Nanobody edits at the surface of a Streptomyces Smr/MutS family protein

A phenylalanine on a helix, with arginines and a glutamate close by, marks this site on the target, an Smr/MutS family protein from Streptomyces. The binder is a 122-residue nanobody.

Target sequence: MHPIFRNNRDIELALRETLFRAASTGVDVVEIIPGKGTGRLKKRVLTFLAQRHIKKLYLRVETDATNAGRILVHLR

Starting nanobody: QVQLQESGGGLVQAGGSLRLSCAASGNLSDINIMGWYRQAPGKERELVAGILIEGETFYADSVKGRFTISRDNAKNTVYLQMNSLKPEDTAVYYCAVRGYSPDNKDDFYFYWGQGTQVTVSS

Predicted structure:
Amino acid sequence: MHPIFRNNRDIELALRETLFRAASTGVDVVEIIPGKGTGRLKKRVLTFLAQRHIKKLYLRVETDATNAGRILVHLR
Amino acid sequence: QVQLQESGGGLVQAGGSLRLSCAASGNLSDINIMGWYRQAPGKERELVAGILIEGETFYADSVKGRFTISRDNAKNTVYLQMNSLKPEDTAVYYCAVRGYSPDNKDDFYFYWGQGTQVTVSS
């Protein structure tokens, strides 16, 4: 899944809704691609995922050195 | 094991209201999501509303502003208040909870109720 982000509030709301829906429907993995900018959005996404109430939605987060613009959130 | 029992379904006129209840019992310590789902004839089951153990909620776009999910932790019960009902809301409504798999703590597992029919007539 590849959400389009316009500002900080939109990003967090979209991620929360995406993860909540995915977790609630039994999806295996959510793929987040923050893009290739300065890395600020990737850091923002990782910080968002580290929140205690968000961590309950998933099992683990994977970042791939061979595809550094990709974050995989494993729900199963 | 977790067991779920839905109640509160029935026949109602368009514009009316119903309140669904889902009583949960069994080993509830690992539950992290509770939710309401519905399935109309010929359609796939869809998420209607969900609630985290900490109280955050989510709603399908088709029901936002009309439906409210809530929970009573003391009774281990989740509610779906359905207002301004439309014929399109006609479906079997299921309660479900997600927790860790009983056999594998590295996986999540869903426990489902039997469903309750909601029929909205024009």

All structures and outcomes come from computing and comparing modelled interfaces, not from measurement. Numbering runs sequentially along each chain rather than by an antibody scheme. Each candidate is made from and compared with the parent, the best design so far, and its edits are kept only where stated.

(1) G50D places an aspartate in CDR2, where glycine only grazes target F20. If we introduce it, predicted binding is far looser. No reliable pose emerges, perhaps because the position has little room for a side chain, especially a charged one.

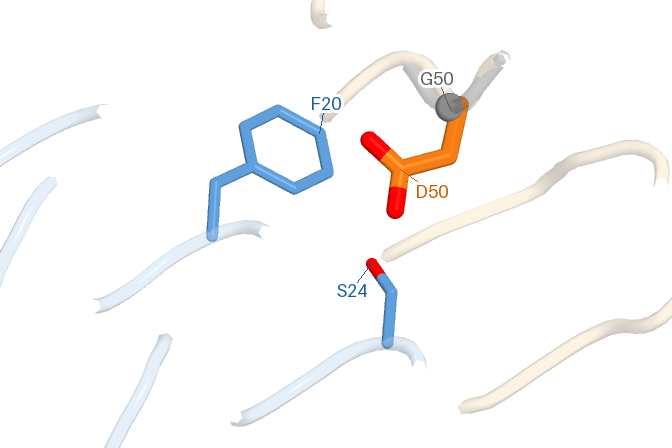
G50D laid onto the parent's pose, with the old residue gray, the new one orange and target F20 and S24 blue. Dashes in these pictures mark polar contacts in a single prediction; the text counts only contacts that most of the models share.

(2) E56D in CDR2 accompanies F108Y and F110N in CDR3. Binder E56 brushes target R16, F20 and H53; F108 rests against target L57, Y58, L59 and L75; and F110 covers target S24 and G26. For this variant, computed affinity declines. The pose is uncertain. Added polarity in CDR3 may weaken packing, but no edit is isolated.

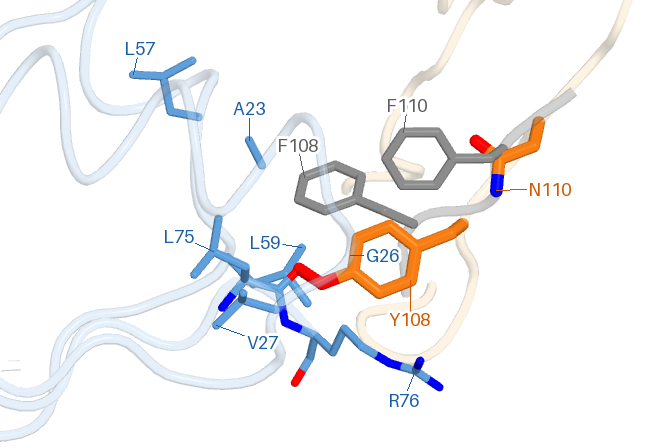
F108Y and F110N near target G26, L57, L59 and L75.

(3) I51G removes a CDR2 side chain that skims target F20, while F108I and F110H replace the rings lying against the target's leucines and S24, respectively. Together they are predicted to make the binder less potent than the parent. Its placement is unresolved, and either a looser CDR2 or altered CDR3 packing could be responsible.

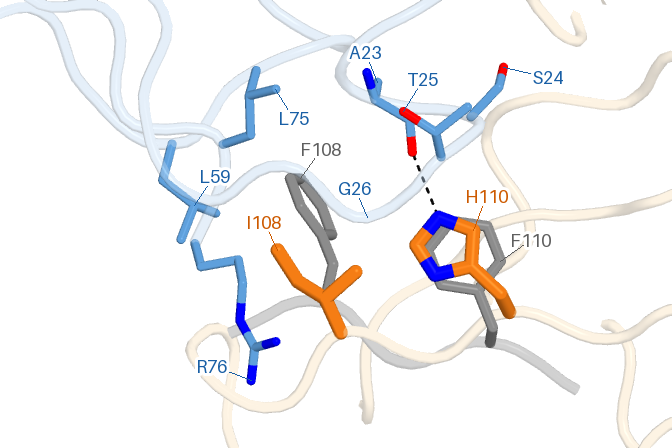
F108I and F110H near target S24, G26, L59 and L75.

(4) G50I puts a branched hydrocarbon in place of the glycine beside target F20. Modelled target engagement is greatly reduced. As with aspartate, no dependable pose results, suggesting that bulk is a problem here even without charge.

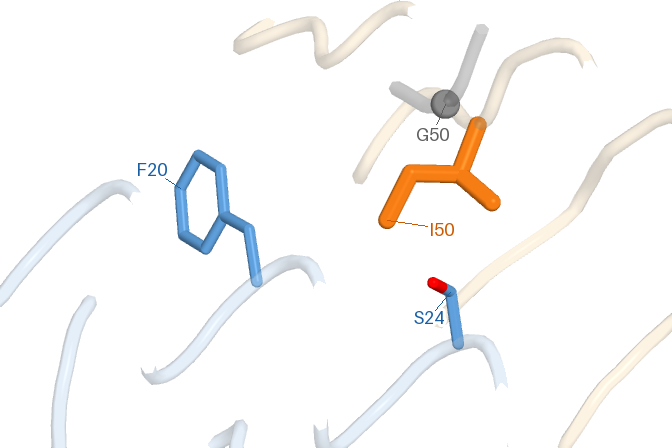
G50I beside target F20 and S24.

(5) E56S shortens and neutralizes the glutamate at the edge of target R16, F20 and H53. Essentially no effect on affinity is expected. Serine keeps a faint contact with target F20, so the glutamate probably contributes little in this pose.

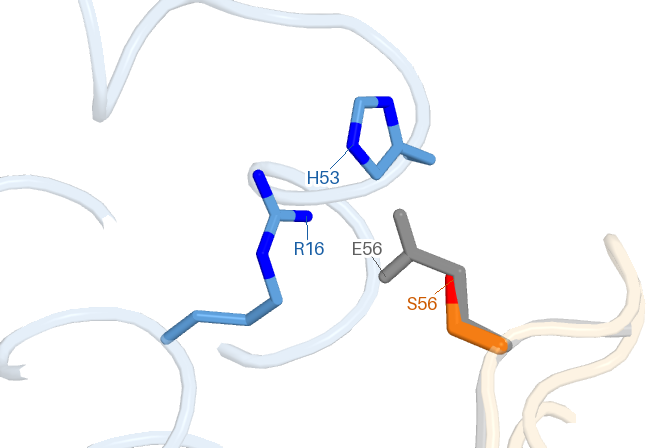
E56S with target R16 and H53.

(6) I33T, F58D and D106M span the CDRs. Binder I33 meets target A23, F58 lies across target E17, F20 and R21, and D106 just reaches target L59. With these edits, we predict much looser binding. No pose is well supported. Aspartate at 58 could both forfeit packing and repel target E17, though the other edits may contribute.

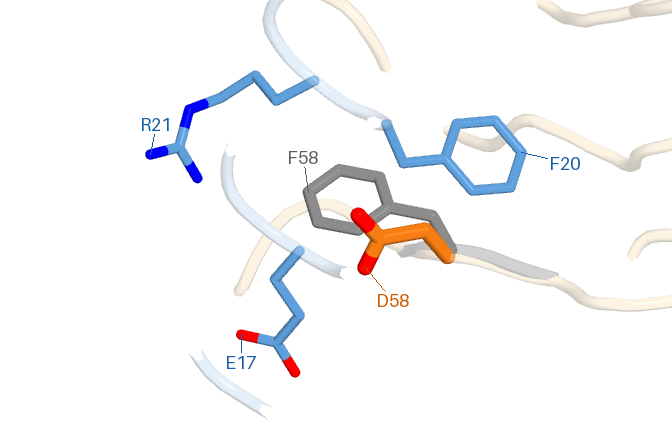
F58D laid onto the parent's pose, by target E17, F20 and R21.

(7) N32V in CDR1 and Y100K in CDR3 replace residues in glancing contact with target K56 and L59, respectively, while F58H changes the ring over target E17, F20 and R21. The variant's predicted affinity falls. Without a trustworthy pose, contacts cannot explain the loss or assign it to one edit.

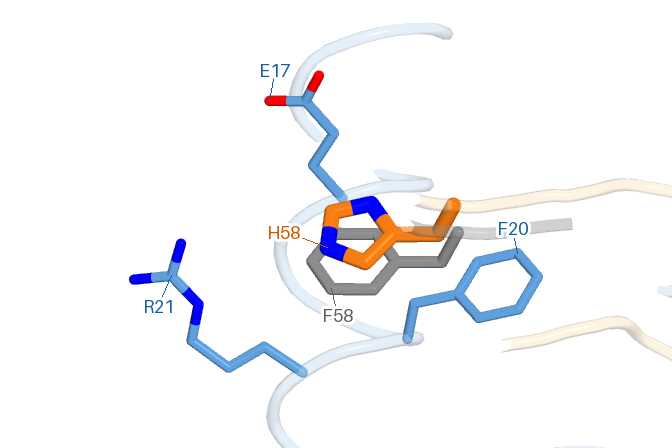
F58H with target E17, F20 and R21.

(8) L52F enlarges a CDR2 residue seated against target F20 and L57. It is predicted to make the binder far more potent, and is carried forward. The pose shifts, and the ring contacts target R16, H53, I54 and L57, plausibly filling the space between helices better than leucine. Binder D30 gains a salt bridge to target K56, and framework L47 trades target S24 for F20. Framework Y37 moves its hydrogen bond from the backbone of target S24 to the side chain, while binder I33 leaves target A23.

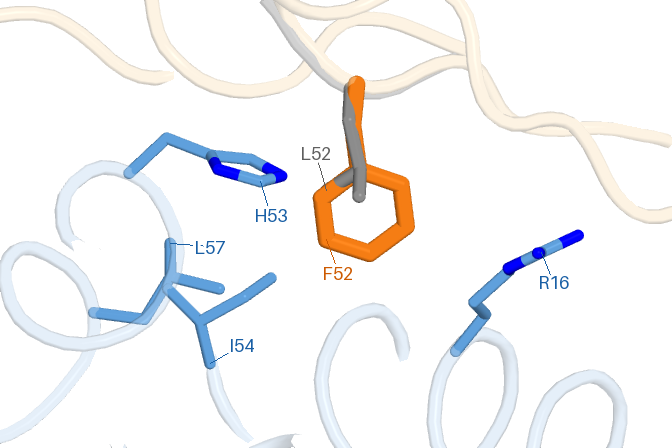
L52F with target R16, H53, I54 and L57, the old binder laid onto the new pose.

(9) G50V adds a small branched side chain where glycine still scarcely meets target F20. Computed target engagement is reduced relative to the parent. Valine presses on target S24 and the pose shifts, restoring some starting contacts but breaking the salt bridge from binder D30 to target K56. Even valine seems too large for the parent's close approach.

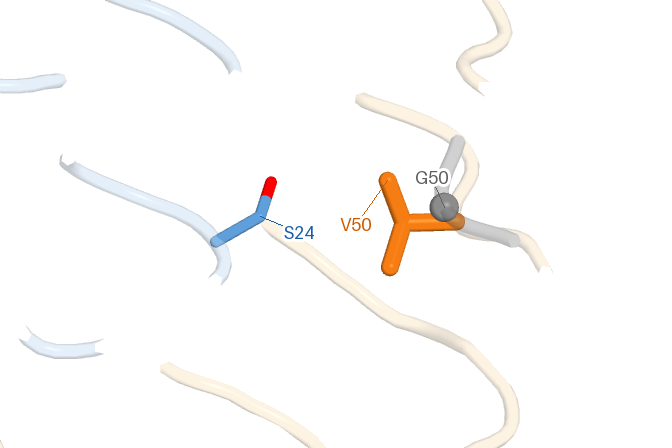
G50V at target S24, the old binder laid onto the new pose.

(10) F58L replaces the ring now resting on target R16, E17 and F20. The expected effect on affinity is negligible. Leucine retains target R16 and F20, and binder Y37 and F52 also pick up target F20. Nonpolar bulk apparently suffices here without aromaticity.

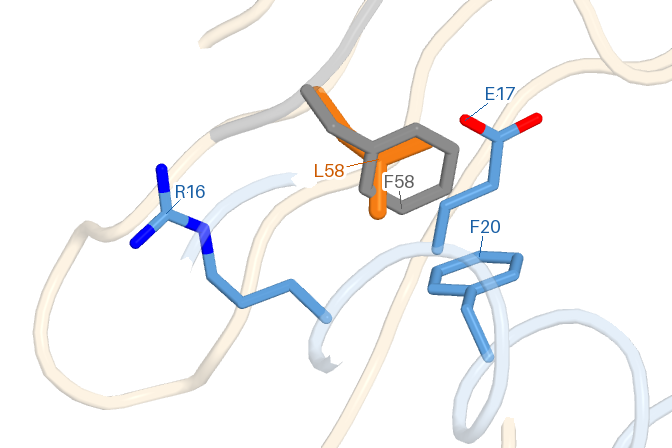
F58L against target R16, E17 and F20.

(11) Y100R changes a CDR3 tyrosine with no persistent target contact. When we introduce it, modelled binding loosens. Arginine hydrogen-bonds to the backbone of target Y58, but the pose shifts. Binder N32 gains target K56 and L57, whereas binder E56 loses target H53 and binder L47 loses target R21. The losses may outweigh the gains.

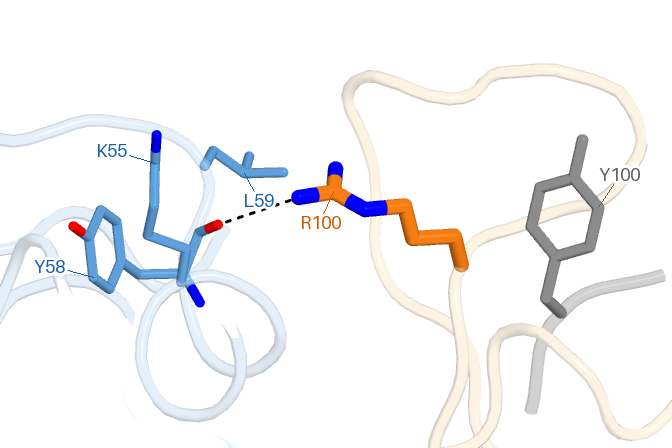
Y100R near target K55, Y58 and L59, the old binder laid onto the new pose.

(12) E54Y in CDR2 joins Y100R and F110N. Binder E54 leans on target H53, Y100 has no steady partner, and F110 covers target A23 and S24. For this variant, predicted affinity improves, and all three edits are kept. Y54 lies against target R52 and H53, hydrogen-bonding to the former. R100 bonds to the target backbone at K55, K56 and Y58, and N110 does so at A23, although binder D30 loses its salt bridge. Exposed backbone plausibly suits these donors. Since Y100R alone is unfavorable, the gain appears to need at least one companion edit.

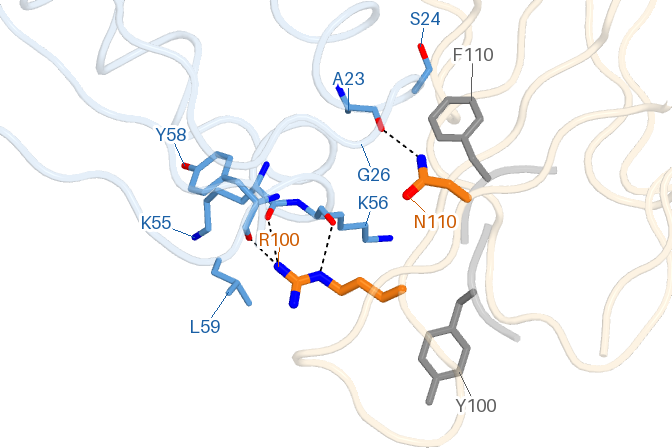
F110N and Y100R with target A23, K55, K56 and Y58.

(13) F58R, R100M and F108I alter the residues contacting target E17, the target backbone around K56, and the target's leucine patch, respectively. They are expected to leave the binder far less potent than the parent. No convincing pose forms. Lost aromatic packing and lost hydrogen bonds are both possible causes.

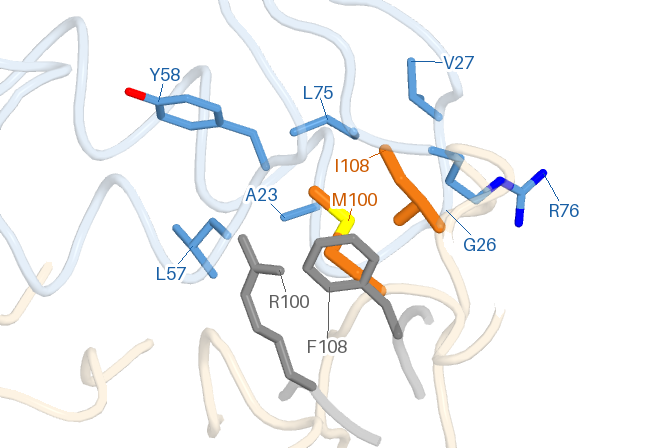
R100M and F108I laid onto the parent's pose, near target L57, Y58 and L75.

(14) F108K alone replaces the ring set against target L57, Y58, L59 and L75. Predicted target engagement drops sharply. The binder cannot be placed reliably, probably because a flexible, charged side chain is a poor match for this nonpolar patch.

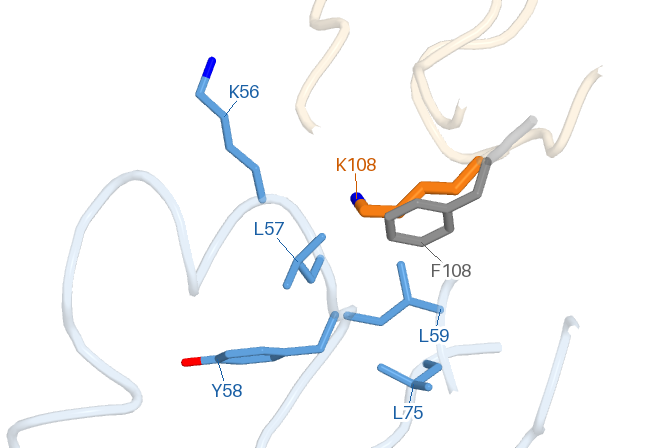
F108K with target L57, Y58, L59 and L75.

(15) I33M changes a CDR1 residue now nestled against target F20, A23, S24 and L57. Alongside it, R100W replaces the backbone-binding arginine and F108M the ring on the leucine patch. The computed effect on affinity is strongly detrimental. The pose is indeterminate. Hydrophobicity without matching shape may be insufficient, but the edits cannot be separated.

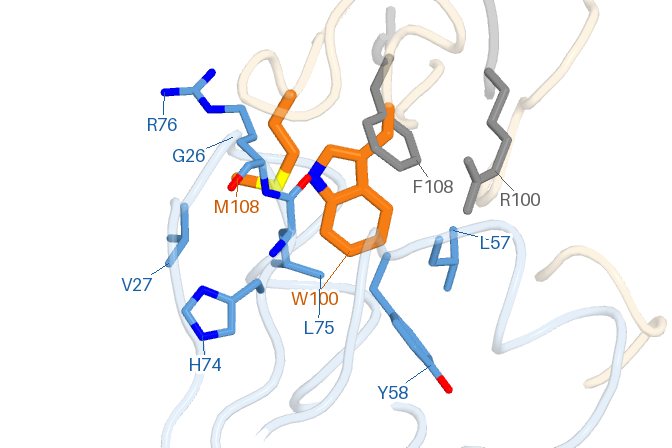
R100W and F108M laid onto the parent's pose, near target L57, Y58 and L75.

(16) R100Q substitutes a shorter, neutral side chain for the arginine bonded to the backbone of target K55, K56 and Y58. If we introduce it, predicted binding holds steady, and the parent stays. Glutamine simply rests on target K56, while packing elsewhere is redistributed. The arginine's hydrogen bonds thus appear dispensable.

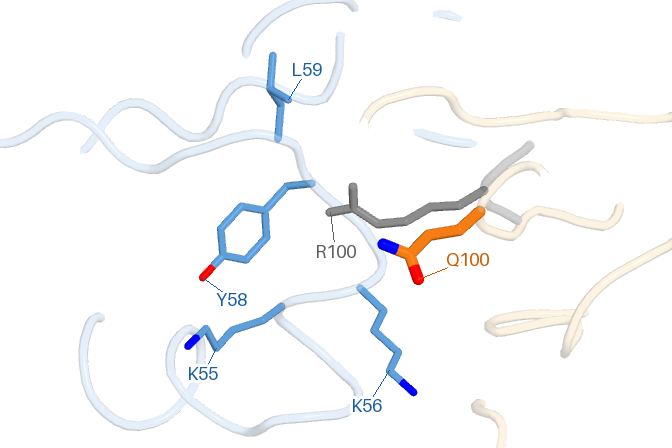
R100Q near target K55, K56 and Y58.

(17) F58I replaces a ring whose packing is now limited to target E17. For this variant, computed affinity rises, and the edit is retained. Isoleucine reaches target R16, E17 and F20, suggesting that its compact, branched shape fits this helix face in the current pose. Binder I53 and Y54 also gain contact with target K56, and binder N110 hydrogen-bonds to target R76.

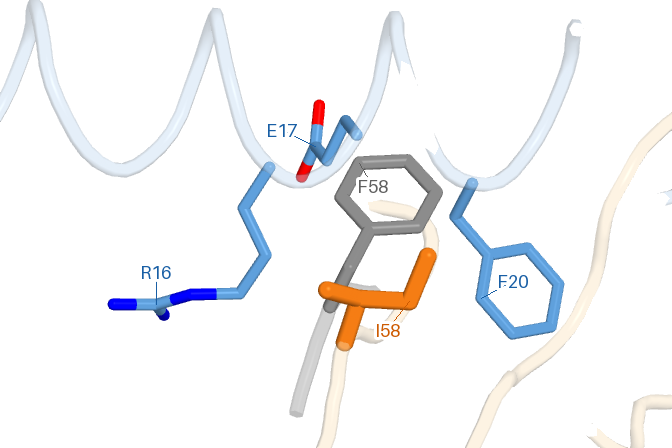
F58I against target R16, E17 and F20.

Candidate 17 is the best design overall, carrying L52F, E54Y, F58I, Y100R and F110N. Its interface is modelled with confidence, and its predicted binding is far better than that of the starting nanobody.

Final nanobody: QVQLQESGGGLVQAGGSLRLSCAASGNLSDINIMGWYRQAPGKERELVAGIFIYGETIYADSVKGRFTISRDNAKNTVYLQMNSLKPEDTAVYYCAVRGRSPDNKDDFYNYWGQGTQVTVSS

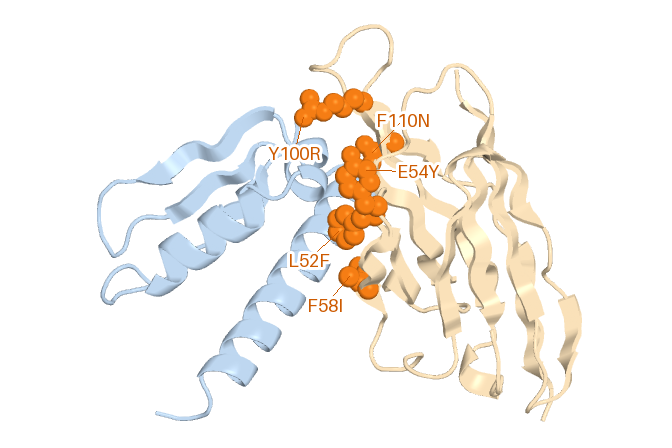
The final complex, with the target pale blue, the binder pale orange and side chains that differ from the start as orange spheres.

Against this target, the predictions favor well-fitted nonpolar packing with polar contacts around it. They prefer phenylalanine at binder 52, between the target's helices, and at 108, on target L57, Y58, L59 and L75. Binder 58 suits a hydrophobic residue, with isoleucine joining binder I33 and L47 around target F20. Tyrosine at 54, arginine at 100 and asparagine at 110 are favored as a set, although glutamine serves about equally at 100.

The predictions argue against replacing the binder's glycine at 50 or putting lysine at 108. Other replacements at 108, and polar or charged residues at 58, also look unfavorable, though that evidence comes only from combined edits.